Designing a Minibinder Against an Archaeal DUF4062 Domain

A surface that mixes charged side chains, exposed backbone and scattered nonpolar groups poses a problem of chemical matching. Polar groups give up water when a binder covers them and need new partners in return, while nonpolar groups need neighbors of suitable shape. The DUF4062 domain-containing protein of a Candidatus Bathyarchaeota archaeon presents such a surface. All structures and binding effects described here are computed estimates, which only experiment could confirm.

The target sequence is: MRIYISARNMYHEETAKIARFLEKHGHIVYYSAKDTYQDAPSGEIFLNNLVLIRNADVFITYFTKEGCYGVDSAVEVGMAAEAGKPIIGFIDLKEEHMDRFNTRFKKDIMFSGAFDHMFTDLEEFAEYLIKM

The starting binder, a minibinder of 75 residues, is: MDFLDKLKGLNMKEFVKAKREFSRYLSALFKKAQSPDATEEDRREYEKAEAEYVAMAEAFYRQFKDDPDYDKAAQ

Backbone model:
């Protein structure tokens, strides 16, 4: 499958590890920090990410480290929802960050309401993608 | 010459440069296709370029997935 991973660019090293894991399972993985030129004008970055999302089979939001997400994540989820893509969250947070993440995520209803499935276990997540 | 055939001979640095140049071209076509006076030809040109951009992204993976700098390509 073609998979788009939405994640903060500051987490590009963590995102690369998830992307490599999914690639070993036969998927093709795109994410902005790898596939969209970060020194390009904002309009080019926007369009490049939109094109990759629109042409993906599955859209994933990856939450790692402190669990920070921004406006870009919400915009990309909206793009994926409009394009009719399965929207999946993968939560890879330390326990100390989970309560703050869950509290914010519950309040951000236009973001959280778009998700079809949420996973915290990498192997369960990978198995789900295979069965799709 | 097929669009993808032209990419097969490029090393990773050359491919990145070509894809960056194509991104600017795609952006210009998008703006034209979204304008109030866009023609059907303008929309078809954009749709073709969008498909080509996606094909470039997939070709980049297939050609360079084993390169040690693959994950840093857009940085």
């Amino acid at each position: 499958m073609r998979i788009y991973i939405s994640a903060r660019n500051m987490y590009h090293e963590e995102t690369a590890k998830i992307a490599r894991f999914l690639e070993k399972h036969g998927h093709i993985v795109y994410y902005s920090a790898k596939d969209t030129y970060q020194d390009a004008p904002s309009g080019e970055i926007f369009l490049n990410n939109l094109v990759l999302i629109r042409n993906a089979d599955v859209f994933i939001t990856y939450f790692t480290k402190e669990g920070c997400y921004g406006v870009d994540s919400a915009v990309e989820v909206g793009m994926a929802a409009e394009a009719g893509k399965p929207i999946i969250g993968f939560i890879d947070l330390k326990e100390e960050h989970m309560d703050r993440f869950n509290t914010r995520f519950k309040k951000d209803i236009m973001f959280s309401g778009a998700f079809d499935h949420m996973f915290t276990d990498l192997e369960e997540f990978a198995e789900y993608l295979i069965k799709m | 010459m097929d669009f993808l055939d032209k990419l097969k001979g490029l090393n990773m640095k050359e491919f990145v440069k070509a894809k960056r140049e194509f991104s600017r071209y795609l952006s210009a076509l998008f703006k034209k296709a979204q304008s109030p006076d866009a023609t059907e030809e303008d929309r078809r040109e954009y749709e073709k370029a969008e498909a080509e951009y996606v094909a470039m992204a997939e070709a980049f993976y297939r050609q360079f997935k084993d390169d040690p700098d693959y994950d840093k390509a857009a940085q």

The binder meets the target through its second and third helices and its C-terminal loop. Each mutant is made from, and compared with, the best design so far, called the template. Mutated residues always belong to the binder.

The first mutant has glutamate in place of Leu26, methionine in place of Phe30 and tyrosine in place of Ala73. These changes sharply decrease predicted affinity. In the template, Leu26 and Phe30 of helix 2 both rest against target Leu47. The mutant cannot be placed on the target reliably, so its contacts are unknown, but a charge is plausibly unwelcome in this nonpolar patch.

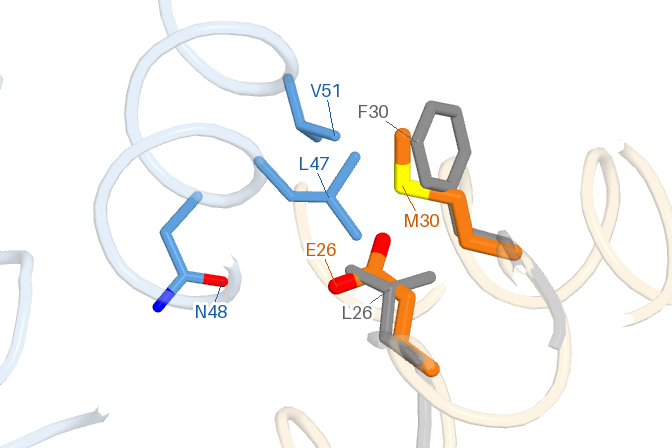
Methionine for Phe30 and glutamate for Leu26, laid onto the earlier pose near target Leu47, Asn48 and Val51, with old side chains gray, new ones orange and target residues blue. The close-ups each come from a single predicted structure, whose polar contacts are dashed; some don't hold up in repeat predictions, and the text doesn't count them.

Tyrosine in place of Phe30, with valine in place of Asp71, appears detrimental to predicted binding. The new ring still lies against target Leu47. Valine, however, cannot keep the salt bridge from the binder's terminal loop to target Arg20, and binder Ala74 loses its backbone hydrogen bond to target Gln38. A loosened loop is the likelier cause.

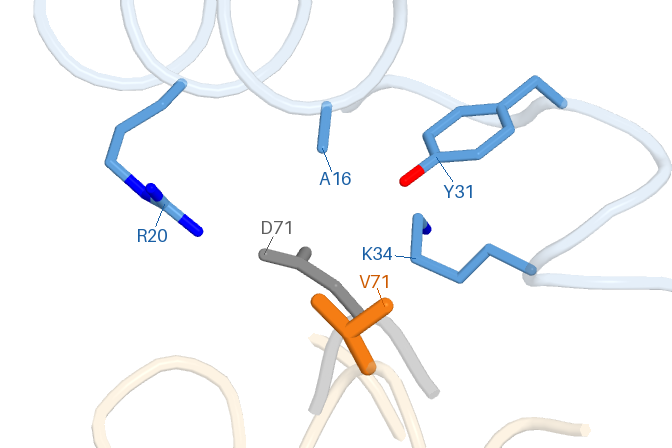
Valine in place of Asp71, with target Ala16, Arg20, Tyr31 and Lys34.

With lysine in place of Arg24 and histidine in place of Ala74, predicted binding improves. Histidine keeps alanine's contacts along target residues 34 to 38 and adds a hydrogen bond to the backbone of Lys34. Lys24 largely withdraws from target Glu44, which now forms a salt bridge with binder Arg20. Either mutation could be responsible, and both enter the template.

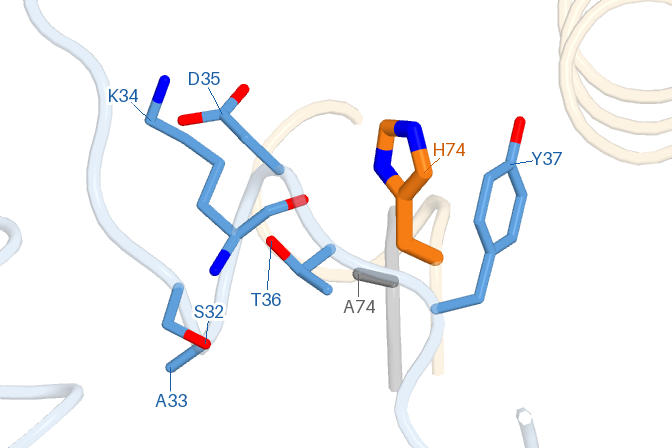
Histidine in place of Ala74, beside target Ser32 through Tyr37.

Next, phenylalanine is put in place of both Tyr46 and Glu50 in helix 3. The predicted effect is strongly unfavorable. Tyr46 had hydrogen bonded to target Arg54, while Glu50 had formed a salt bridge with that arginine and a hydrogen bond to target Asn55. Phenylalanine can make none of these bonds. Binder Glu47 pairs with the arginine instead, apparently without making up the loss.

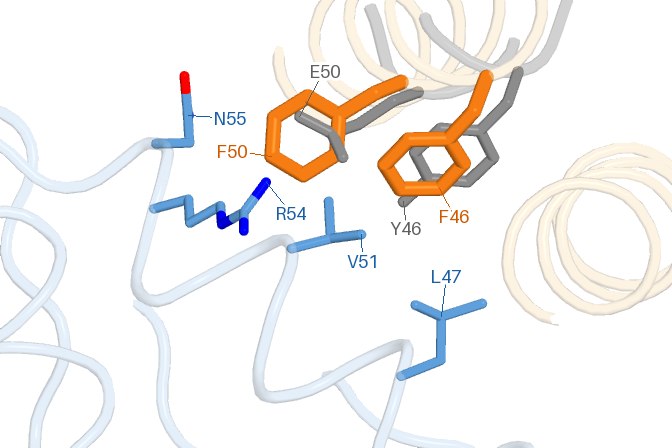
Phenylalanine in place of Glu50 and Tyr46, with target Leu47, Val51, Arg54 and Asn55.

Given aspartate in place of Tyr61 and histidine in place of Gln75, modelled binding falls far below the template's. Tyr61, in helix 3, had covered target Glu23 and Ile28. Aspartate leaves them for a salt bridge with target Lys34, which also puts it near the like charge of target Asp35. Lost packing and repulsion may outweigh the bond His75 gains to the target backbone.

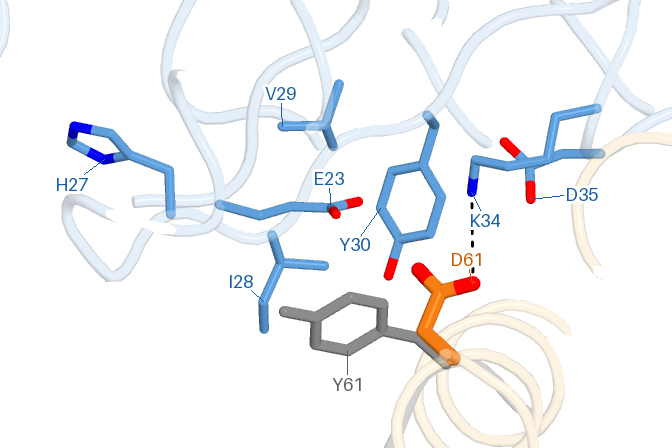
Aspartate in place of Tyr61, with target Glu23, Ile28, Lys34 and Asp35.

Another mutant has glutamine in place of Val16, aspartate in place of His74 and tyrosine in place of Gln75. Together they lower predicted affinity. Val16 had packed and hydrogen bonded with target Tyr37, whereas glutamine makes no lasting contact. Asp74 bonds to the backbone of target Ala33 but gives up most of histidine's contacts. Tyr75 reaches target His12, seemingly too little compensation.

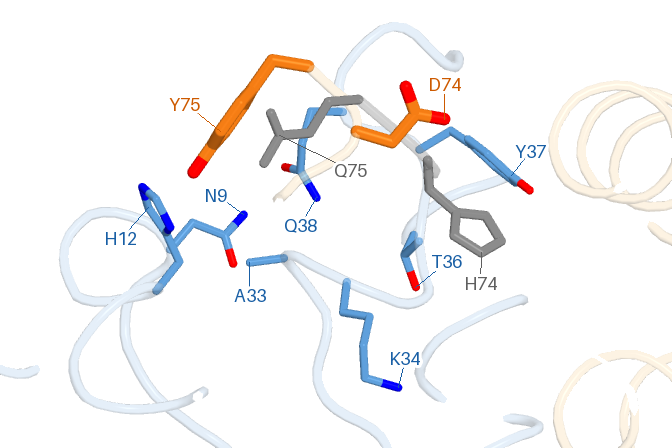
Aspartate for His74 and tyrosine for Gln75, with target His12, Ala33, Lys34, Tyr37 and Gln38.

Lysine in place of Arg20, isoleucine in place of Tyr46 and histidine in place of Arg62 appear to harm computed binding. Binder Arg20, in helix 2, had formed salt bridges with target Asp39 and Glu44; lysine retains contact only with target Tyr37. Isoleucine loses the hydrogen bond to target Arg54, and position 62 remains peripheral. These losses cannot be weighed separately.

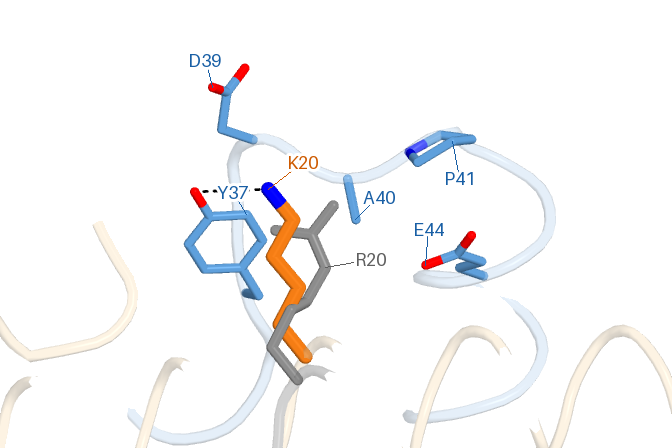
Lysine in place of Arg20, with target Tyr37, Asp39, Ala40 and Glu44.

After phenylalanine is put in place of Tyr53, glutamine in place of Tyr61 and glutamate in place of Asp71, predicted binding strengthens. Phe53 still lies against target Asn48, and Glu71 still pairs with target Arg20. Glutamine preserves the packing with target Glu23 and Ile28 while adding hydrogen bonds to the backbone of His27 and Val29. An amide, both donor and acceptor, suits exposed backbone and may explain the gain. Binder Tyr70 also acquires a bond to target Glu23. All three mutations are carried forward.

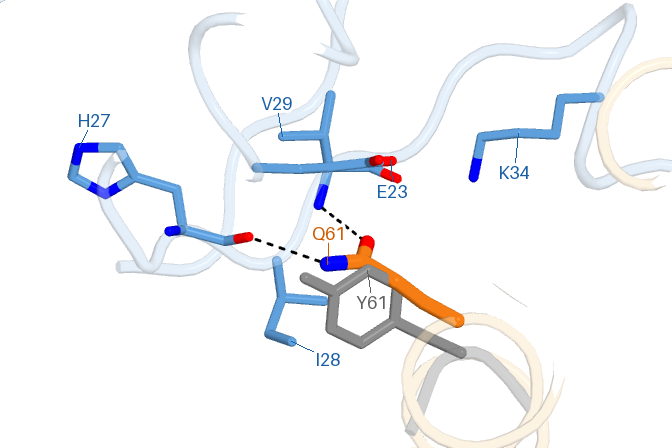
Glutamine in place of Tyr61, with target Glu23, His27, Ile28 and Val29.

For histidine in place of Ser23, with phenylalanine in place of both Leu26 and Val54, the computed effect is very unfavorable. Each larger side chain touches more of the target, with Phe54 spreading across Arg2, Tyr30, Val51, Leu52 and Asn55. Yet serine's hydrogen bonds to target Glu44 and Asn48 vanish, as does the bond from binder Glu50 to target Asn55. The added bulk probably displaces well-matched polar groups.

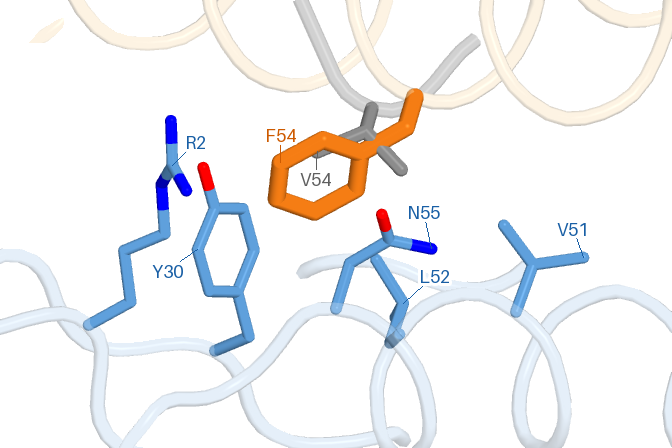
Phenylalanine in place of Val54, with target Arg2, Tyr30, Val51, Leu52 and Asn55.

With alanine in place of Arg44, valine in place of Ala57 and serine in place of Gln61, predicted binding deteriorates greatly against the template. Position 44 has no stable target contact either way, and Val57 extends alanine's contact with target Tyr30 to Asp35 and Leu52. Serine seems too short to reproduce glutamine's packing and backbone bonds, making it the main suspect.

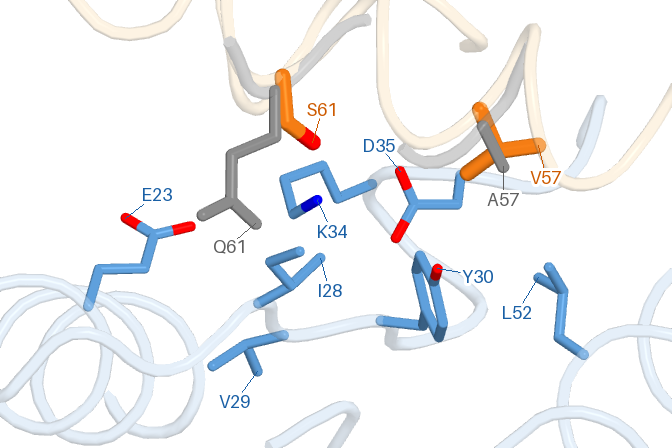
Serine for Gln61 and valine for Ala57, with target Glu23, Ile28, Val29, Tyr30 and Leu52.

A further mutant has aspartate in place of Met1, threonine in place of Ser27 and aspartate in place of Glu58. These changes increase predicted affinity. Residue 1 stays off the interface and residue 27 only grazes it. Glu58 had leaned on target Ile28, whereas the shorter aspartate forms a salt bridge with target Arg2 and a hydrogen bond to Tyr30. Binder Val54 now touches that arginine too. Asp58 is the probable contributor, and the whole mutant becomes the template.

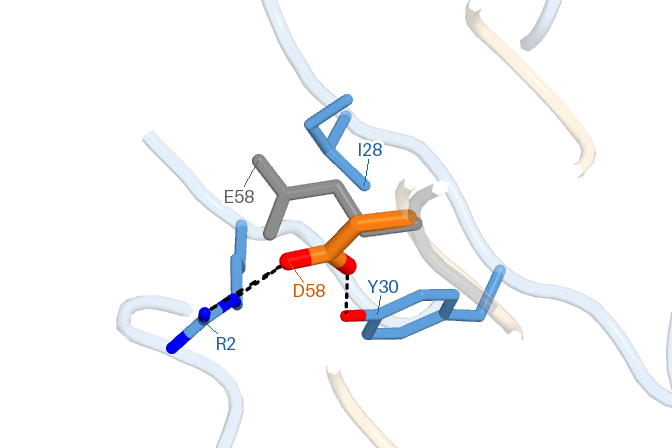
Aspartate in place of Glu58, with target Arg2, Ile28 and Tyr30.

Serine in place of Arg20, valine in place of Ala57 and methionine in place of His74 appear inconsequential for predicted binding, so the template stays. Serine forfeits the salt bridges to target Asp39 and Glu44, suggesting that they are dispensable or offset by Val57's wider packing. Methionine keeps histidine's packing and its backbone bond to target Gln38, so fit may matter more at position 74 than the ring itself.

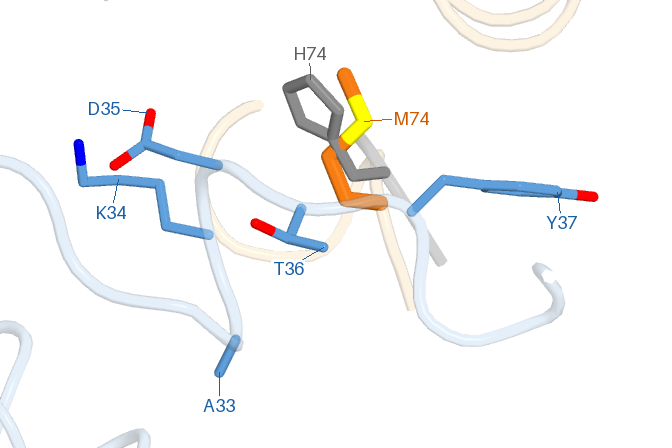
Methionine in place of His74, beside target Ala33 through Tyr37.

With glutamine in place of Glu50, tyrosine in place of Lys65 and arginine in place of Tyr70, expected binding weakens markedly. Glutamine still touches target Val51 but loses the links to Arg54 and Asn55, which suggests that size alone is insufficient here. Arg70 gives up tyrosine's hydrogen bonds to target Glu23 and Lys34. The new contacts of Tyr65 with target Arg20 and Lys34 do not appear to compensate.

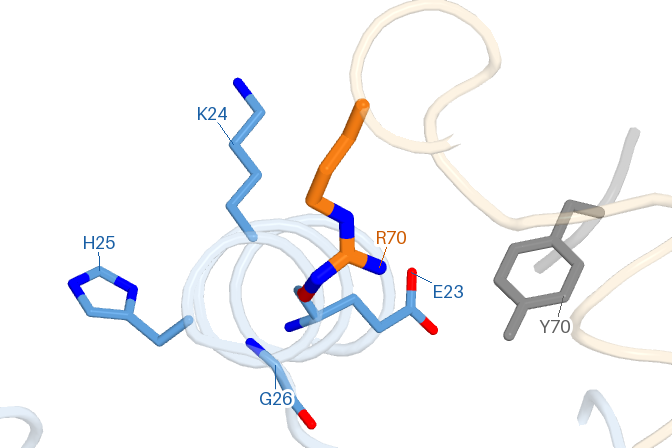
Arginine in place of Tyr70 near target Glu23 through Gly26, with the old binder laid onto the new pose.

Glutamate in place of Asp58, tyrosine in place of Gln61 and aspartate in place of Glu71 restore three starting residues. The modelled effect is unfavorable. Glu58 keeps the salt bridge to target Arg2, but Tyr61 lacks the bonds to the backbone of target His27 and Val29, and Asp71 no longer pairs with target Arg20. This supports the value of glutamine without isolating it.

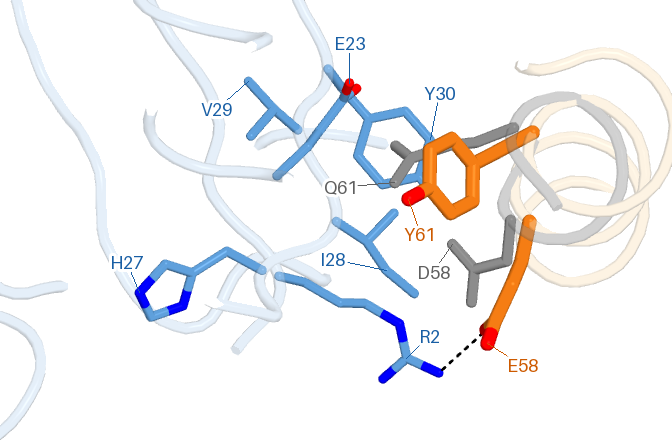
Tyrosine for Gln61 and glutamate for Asp58, with target Arg2, His27, Ile28, Val29 and Tyr30.

With leucine in place of Tyr46, tyrosine in place of Glu50 and phenylalanine in place of Val54, predicted binding drops well below the template's. Positions 46 and 50 again lose their polar links to target Arg54. Phe54 again touches many residues, while binder Ala57 loses contact with target Tyr30. Broader aromatic contact seems a poor exchange for charge pairing on this part of helix 3.

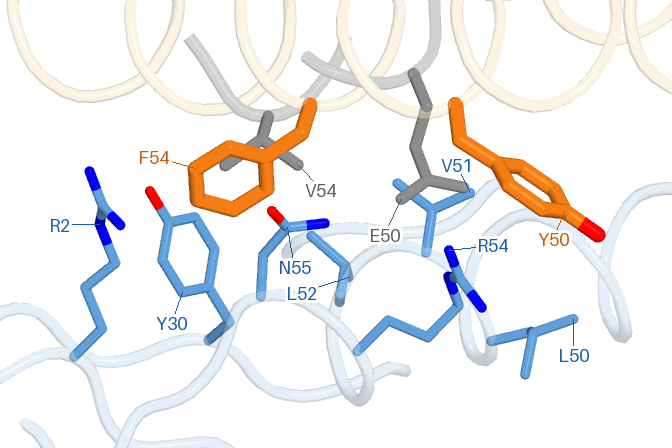
Phenylalanine for Val54 and tyrosine for Glu50, with target Tyr30, Val51, Arg54 and Asn55.

The next mutant has glutamate in place of Asp58, lysine in place of Gln61 and alanine in place of His74. These changes greatly reduce computed affinity. Glu58 still pairs with target Arg2. Lysine keeps the bond to target Val29 and finds Asp35, but abandons Glu23, His27 and Ile28. Ala74 makes no lasting contact. Since alanine did make contact in the starting design, its detachment may depend on the other changes.

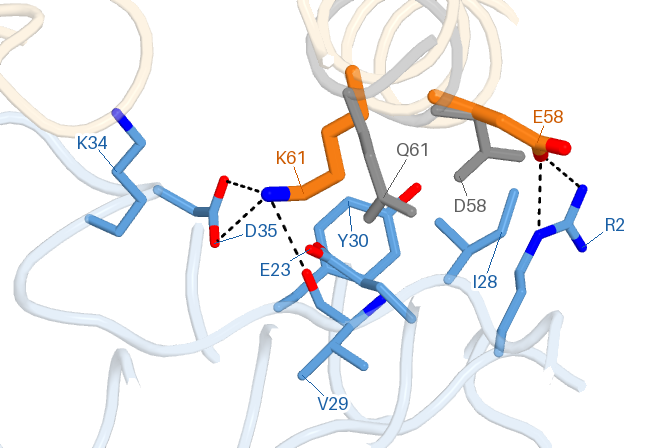
Lysine for Gln61 and glutamate for Asp58, with target Arg2, Val29, Tyr30 and Asp35.

Leucine in place of Gln61, lysine in place of Arg62 and alanine in place of Glu71 appear highly detrimental to predicted binding. Leucine's side chain cannot hydrogen bond to the target backbone and moves onto target Tyr30. Alanine loses the salt bridge to target Arg20, while position 62 had little contact to lose. Removing polar anchors from both helix and loop probably accounts for the decline.

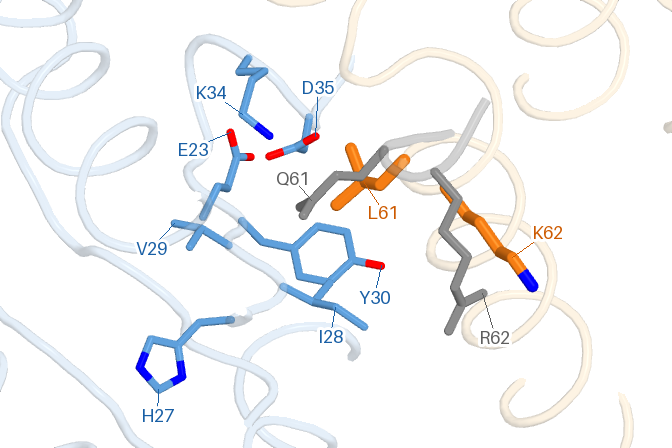
Leucine for Gln61 and lysine for Arg62, with target His27, Ile28, Val29 and Tyr30.

With lysine in place of Arg20 and serine in place of Phe53, predicted binding deteriorates steeply. Lysine keeps the salt bridge to target Asp39 but not to Glu44, and binder Ser23 also loses Glu44. Ser53 hardly reaches target Asn48, which the ring had covered. Because an earlier mutant tolerates the loss of binder Arg20, the missing ring is the more plausible cause.

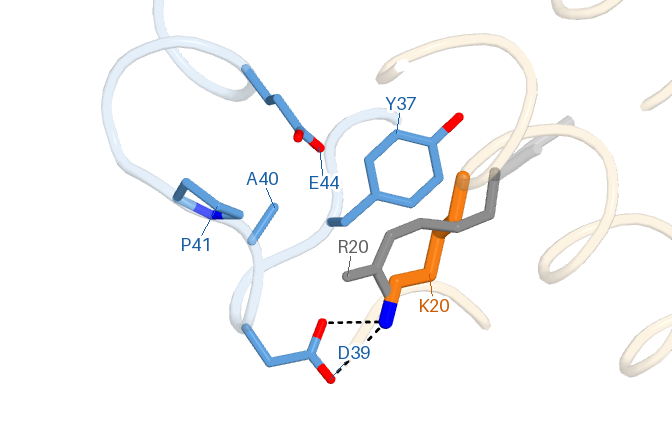
Lysine in place of Arg20, with target Tyr37, Asp39, Pro41 and Glu44.

The best design is therefore the template that introduced Asp1, Thr27 and Asp58, and it also carries Lys24, Phe53, Gln61, Glu71 and His74. Its modelled interface is confidently placed, and it is predicted to bind far better than the starting design.

Its sequence is: DDFLDKLKGLNMKEFVKAKREFSKYLTALFKKAQSPDATEEDRREYEKAEAEFVAMADAFQRQFKDDPDYEKAHQ

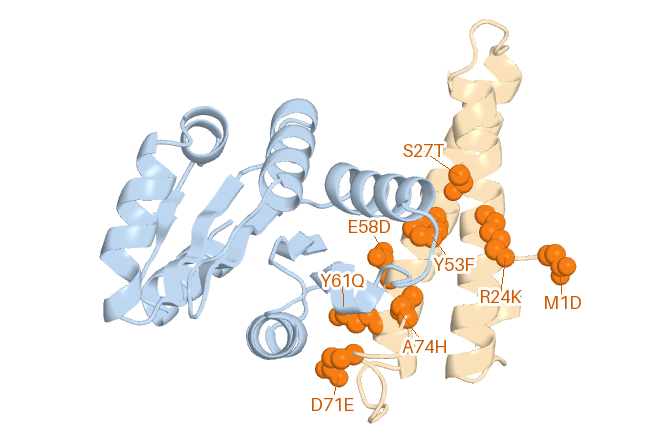
The final complex, with the target pale blue, the binder pale orange and side chains that differ from the start shown as orange spheres.

For this target, the predictions favor polar groups matched to particular partners, although every mutant combines changes and each assignment remains an inference. On binder helix 3, they favor glutamate at 50 and tyrosine at 46 facing target Arg54, aspartate at 58 facing Arg2, and glutamine at 61 along the backbone of His27 and Val29. A ring at 53 covers target Asn48, and a compact valine suits 54.

On helix 2, the favored design sets Val16, Lys19 and Arg20 against target Tyr37, though the arginine appears replaceable. It keeps a small hydrogen-bonding serine at 23 and nonpolar residues at 26 and 30 over target Leu47. The terminal loop is best served by tyrosine at 70, an acid at 71 that reaches target Arg20, and histidine or methionine at 74. The predictions argue against removing the charges at 50 and 71, replacing Gln61, shrinking residue 53, or crowding positions 23 and 54 with rings merely to touch more of the target.